Q: The target is D-aminoacyl-tRNA deacylase from Chloroflexota: MKALIQRVSQASVSVNKDIVGAIDQGLLVFLGISQNDTDKECEKIVRKILNLRVFPGPKGNFCESIIEINGSLLIVSQFTLYGDTSKGTRPGFSKAGDPEKANELYKKSIELFKQTGIKTETGKFGEHMDVNLNNDGPVTLILDTDI

The starting minibinder is: QSLDDLFWELARLFEDAEPSLPRNADGDVEIDSGRDLDDFQRRAADLVLRRVEMMGLEDGDRPTLILPNGRLVHVDVRADPDDPDRLRVRIRAQ

The predicted pose of the binder on its target:
Amino acid sequence: MKALIQRVSQASVSVNKDIVGAIDQGLLVFLGISQNDTDKECEKIVRKILNLRVFPGPKGNFCESIIEINGSLLIVSQFTLYGDTSKGTRPGFSKAGDPEKANELYKKSIELFKQTGIKTETGKFGEHMDVNLNNDGPVTLILDTDI
Amino acid sequence: QSLDDLFWELARLFEDAEPSLPRNADGDVEIDSGRDLDDFQRRAADLVLRRVEMMGLEDGDRPTLILPNGRLVHVDVRADPDDPDRLRVRIRAQ
């Protein structure tokens, strides 16, 4: 399972010009599910994201987690994180999970985030989404449960 | 400048200390917390390692950081086989 994470001052997802999810300060998370992923990978990626220390602290502590700042999450499904361009400019997606499995594990990951009490907003799985964000930093990183 | 942004601090440390940082056979900067380095290389490497350690990474974590200056930083965190109370951190920067 892969996550591309951006620290944001604001982010939103629109479908057909309607906002379906929006946050202020927090993390925008693009989540990609692989064909080999299980609930175990959901649990692992959720824990890693929640513990990630990329926020400045109020007491001169430079590294606080999203929980410590009472921030918000915006979780967006993104199978193209498994794009393979090693064979040319046309990406292959053979390692990405099928849409039904990907939707199940995407929903599971959202449930795990929400169980912690953190404000969790979402995109709409399988839709064309317009994602708007202000990356505050910039701060961008990739987590991968497979390595 | 703000000193409280970890990713900007890392970008600045790589720019300022790069001539002193150890390199692998491919020419990439490679820092290993378990490797013996001379005092000058060790001093430069420790500045980077201390910043990465502030991220709260755990045994088995392998993030790729995309720094504000566009540099890719691959981090590999493992339990130290010789000291279970310590983490061994390997960093490769492109």

A: All structures and binding outcomes here are computed, not measured.

Q: The starting design has no reliable placement on the target. With its loop residue Arg35 swapped to Glu, would it bind better or worse?

A: Far better, by prediction, so this becomes the working design. Glu35 makes no lasting target contact, so any benefit from reversing the charge is presumably indirect.

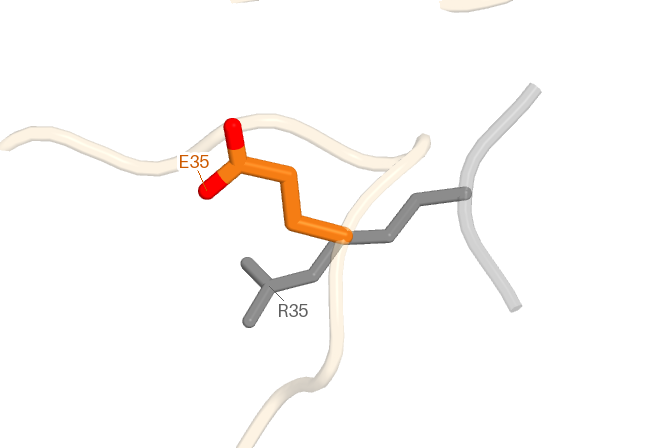
Arg35 to Glu, with old side chains gray, new ones orange and target residues blue, though none is near enough to appear here. Dashes in these pictures mark polar contacts in a single prediction; the text goes by what most predictions agree on, which may be fewer bonds.

Q: Binder Met55, in helix 2, rests against target Leu52 and Val54 and shares a backbone hydrogen bond with Arg53. Binder Leu65, in strand 2, grazes target Thr140 and Leu141. How would binding shift with Met55 to Leu and Leu65 to Ile?

A: It would likely weaken sharply, leaving no dependable pose. Both swaps stay hydrophobic but change shape, and either could spoil the fit.

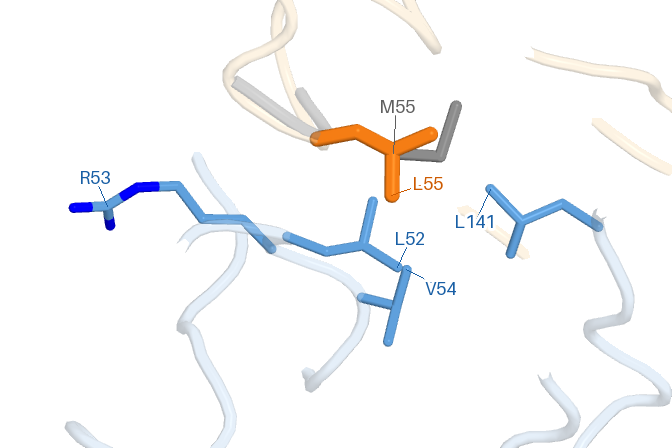
Met55 to Leu, overlaid on the earlier pose, with target Leu52, Arg53, Val54 and Leu141.

Q: Binder Glu53, in helix 2, has no stable target contact, while loop residue Glu58 brushes target Arg47. What do Glu53 to Leu and Glu58 to Tyr do to the bound state?

A: It is predicted to be greatly destabilised, with the placement uncertain. Losing an acid near Arg47 may contribute.

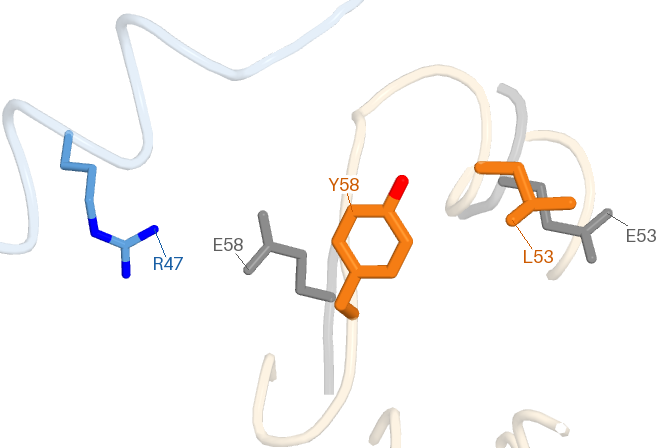
Glu53 to Leu and Glu58 to Tyr, overlaid on the earlier pose, with target Arg47.

Q: In the binder's loops, Leu57 skims target Leu52 and Pro68 lies against target Pro138. True or false: Leu57 to Asn with Pro68 to Ile boosts affinity.

A: False; predicted affinity falls steeply and no clear pose emerges. Losing either leucine's hydrophobicity or proline's rigidity could be responsible.

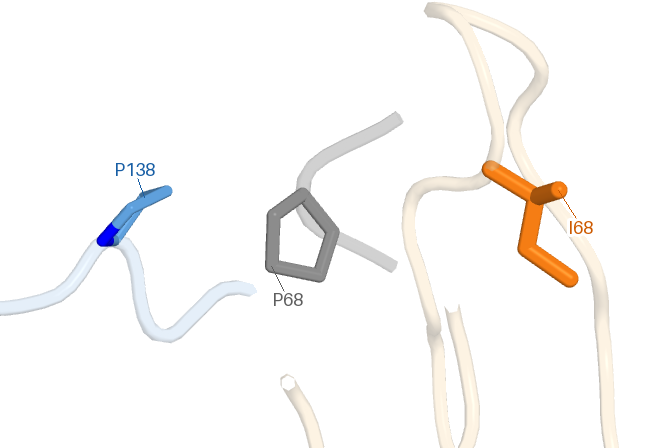
Pro68 to Ile, overlaid on the earlier pose, with target Pro138.

Q: Binder loop residue Arg62 leans on target Ile147. Would the Arg62 to Gln variant bind better or worse?

A: Much worse in the model, with no settled placement. Arginine's reach or charge may matter here.

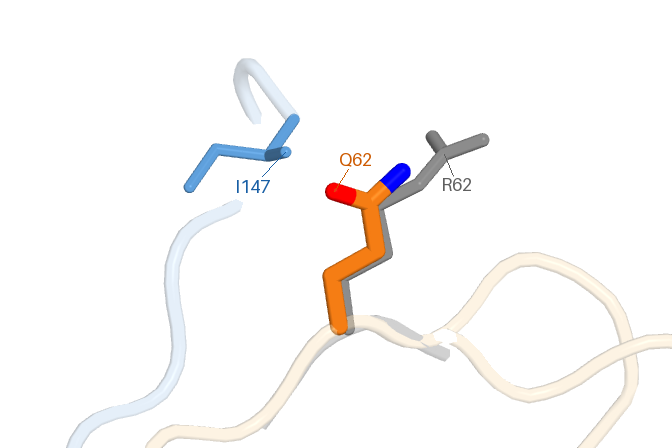
Arg62 to Gln, with target Ile147.

Q: Binder Leu3, in helix 1, nestles against target Val54 and Cys63. How would binding shift with Leu3 to Phe, plus Glu58 to Asp near target Arg47?

A: It would probably weaken greatly. Phe3 keeps both contacts, but Asp58 has no steady partner. The shorter acid may fall short of Arg47, though the bulkier ring could also cost something.

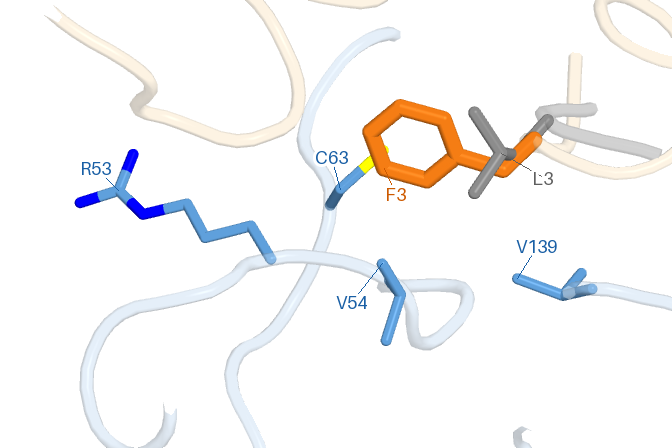
Leu3 to Phe, with target Arg53, Val54, Cys63 and Val139.

Q: Binder Asp4, in helix 1, forms a salt bridge with target Arg7. What happens to the bound state with Asp4 to Phe, plus Glu53 to Asp at that contact-free binder position?

A: The prediction is strong destabilisation and an unresolved pose. Phenylalanine cannot form the salt bridge, a plausible cause, though the swaps are not separated.

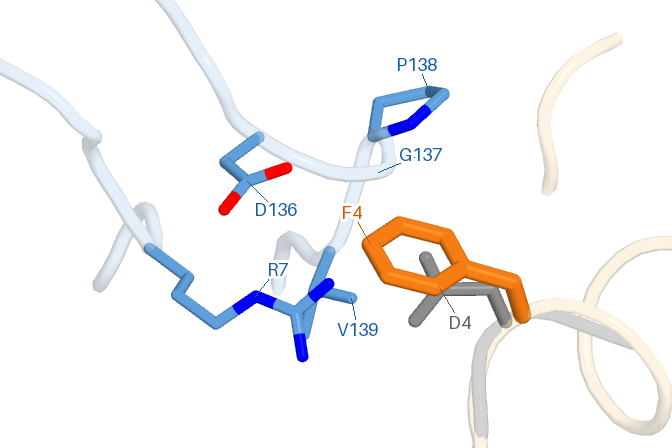
Asp4 to Phe, overlaid on the earlier pose, with target Arg7, Asp136, Gly137, Pro138 and Val139.

Q: In binder strand 2, Thr64 and Ile66 make backbone hydrogen bonds with target Ile142 and Thr140 respectively, and Ile66 presses against both. True or false: Thr64 to Asp with Ile66 to Phe raises affinity.

A: False; computed affinity drops heavily, without a trustworthy pose. Threonine and isoleucine are beta-branched and favor strands, so replacing them may disturb this pairing.

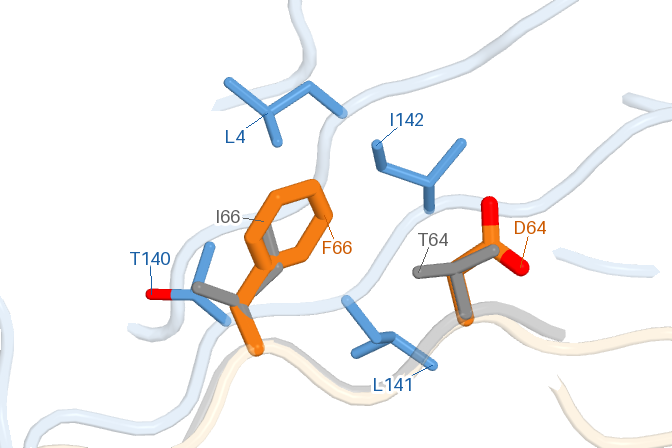
Thr64 to Asp and Ile66 to Phe, overlaid on the earlier pose, with target Leu4, Thr140, Leu141 and Ile142.

Q: Would the binder do better or worse with Leu3 to Thr, beside target Val54 and Cys63, and Arg62 to Phe, beside target Ile147?

A: Far worse, by prediction, and its placement is unclear. Threonine offers less hydrophobic surface, and phenylalanine, like glutamine, lacks arginine's charge. Either might matter.

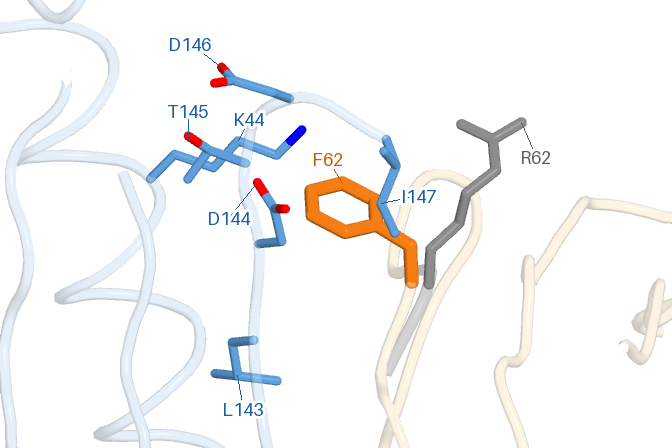
Arg62 to Phe, with target Lys44 and Leu143 through Ile147.

Q: Binder Met54, in helix 2, sits against target Cys63. How would binding shift with Met54 to Phe?

A: It would likely weaken markedly, with no convincing pose. A rigid aromatic ring may be too bulky here.

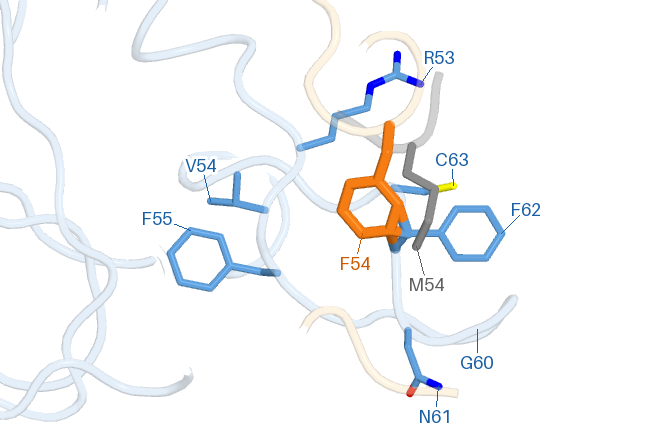
Met54 to Phe, with target Arg53 to Phe55 and Gly60 to Cys63.

Q: Binder Phe7, in helix 1, lightly contacts target Thr140. How does the bound state respond to Phe7 to Tyr, plus Met54 to Tyr beside target Cys63?

A: It is greatly destabilised in the model and loses its defined pose. That fits crowding at position 54, but leaves Tyr7's own effect unknown.

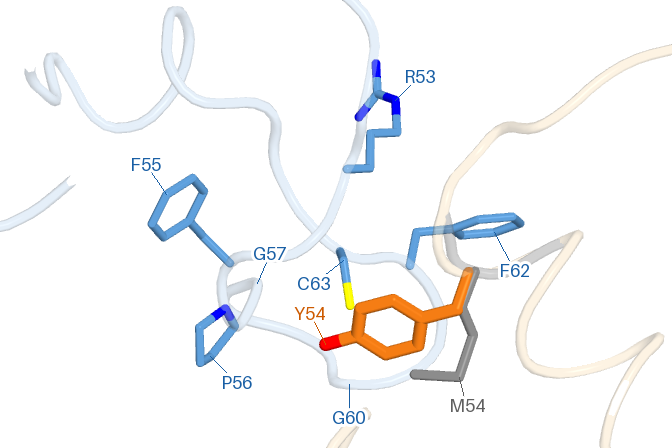
Met54 to Tyr, overlaid on the earlier pose, with target residues including Arg53, Phe55, Phe62 and Cys63.

Q: Binder Met55 contacts target Leu52 and Val54 and bonds to the Arg53 backbone. True or false: Met55 to Pro boosts affinity.

A: False; expected affinity plunges and the pose becomes uncertain. Proline, like leucine, lacks methionine's flexible reach, and it may also distort the hydrogen-bonded backbone.

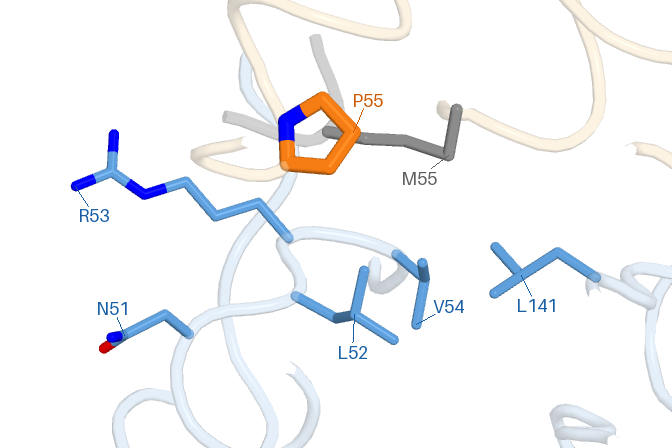
Met55 to Pro, with target Asn51 to Val54 and Leu141.

Q: Would the binder fare better or worse with Glu58 to Leu, near target Arg47, and Ile66 to Thr, against target Thr140 and Ile142?

A: Much worse, as predicted binding goes, with no firm placement. Threonine keeps the branching but loses hydrophobic surface, while leucine removes the charge. Their effects cannot be told apart.

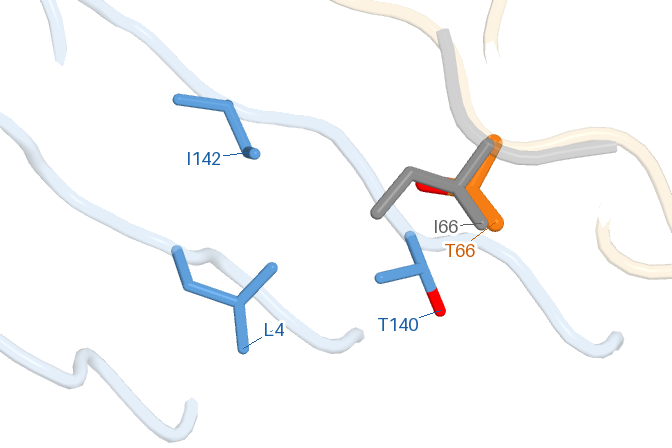
Ile66 to Thr, overlaid on the earlier pose, with target Leu4, Thr140 and Ile142.

Q: In binder helix 2, Gln41 has no persistent target contact and Met54 meets target Cys63. How would binding shift with Gln41 to Ala and Met54 to Pro?

A: It would probably strengthen greatly, making this candidate the working design. Ala41 stays clear of the target, and Pro54 only grazes target Arg53 and Cys63. Binder Glu58 gains a salt bridge with target Arg47, while Met55 loses its packing against target Leu52 and Val54. Compact proline may reshape the helix end, though either swap could be responsible.

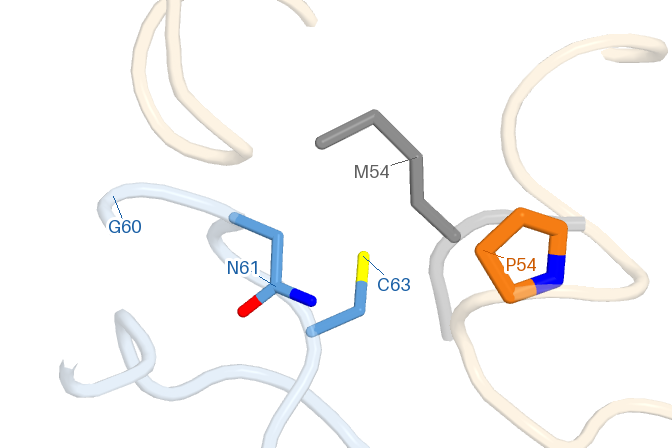
Met54 to Pro, with target Gly60, Asn61 and Cys63.

Q: Binder Pro54 now brushes target Arg53 and Cys63. What does Pro54 to Met do to the bound state?

A: It is predicted to be strongly destabilised. Met54 lightly touches target Arg53, Asn61 and Cys63, and binder Met55 regains its packing against target Leu52 and Val54, so extra contact is not enough. With Ala41 unchanged, this isolates a benefit from proline, perhaps through backbone shape.

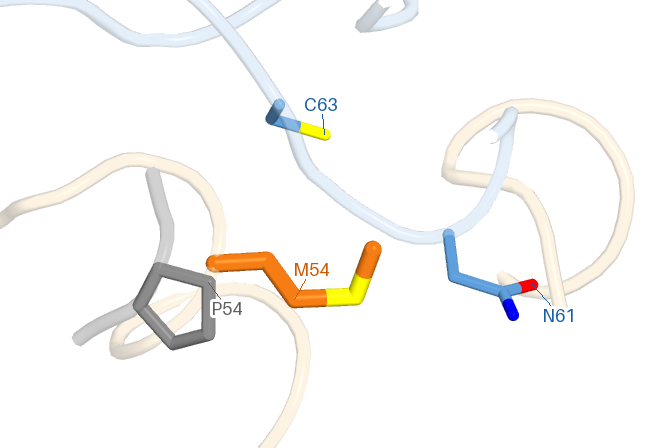
Pro54 to Met, with target Asn61 and Cys63.

Q: Which design comes out best?

A: The one carrying Arg35 to Glu, Gln41 to Ala and Met54 to Pro, with far better predicted binding than the start and a confidently modelled interface: QSLDDLFWELARLFEDAEPSLPRNADGDVEIDSGEDLDDFARRAADLVLRRVEPMGLEDGDRPTLILPNGRLVHVDVRADPDDPDRLRVRIRAQ

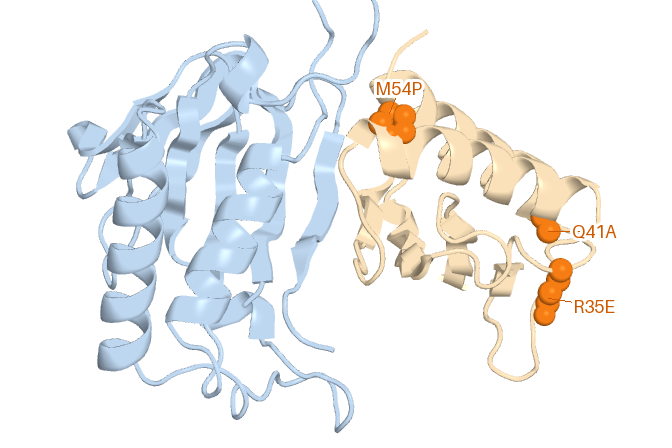
The final complex, with the target pale blue, the binder pale orange and side chains changed from the start as orange spheres.

Q: What does this target want from a binder?

A: The predictions favor a strand paired with target Thr140 and Ile142, using beta-branched Thr64 and hydrophobic Ile66, and a backbone bond from Met55 to target Arg53. Binder acids Asp4, Glu58 and Asp61 meet target Arg7, Arg47 and Lys48 respectively. Nonpolar Leu3 and Phe7 cover target Val54 and Val139, while Trp8 and Pro68 rest on target Pro138, with Trp8 also hydrogen bonding to the Gly137 backbone.

On the binder, they also favor Glu35, Pro54 and keeping Arg62, and argue against aromatics at 54 or proline at 55. Shortening or removing the interface acids and altering the paired strand look risky too, though that evidence comes only from double swaps.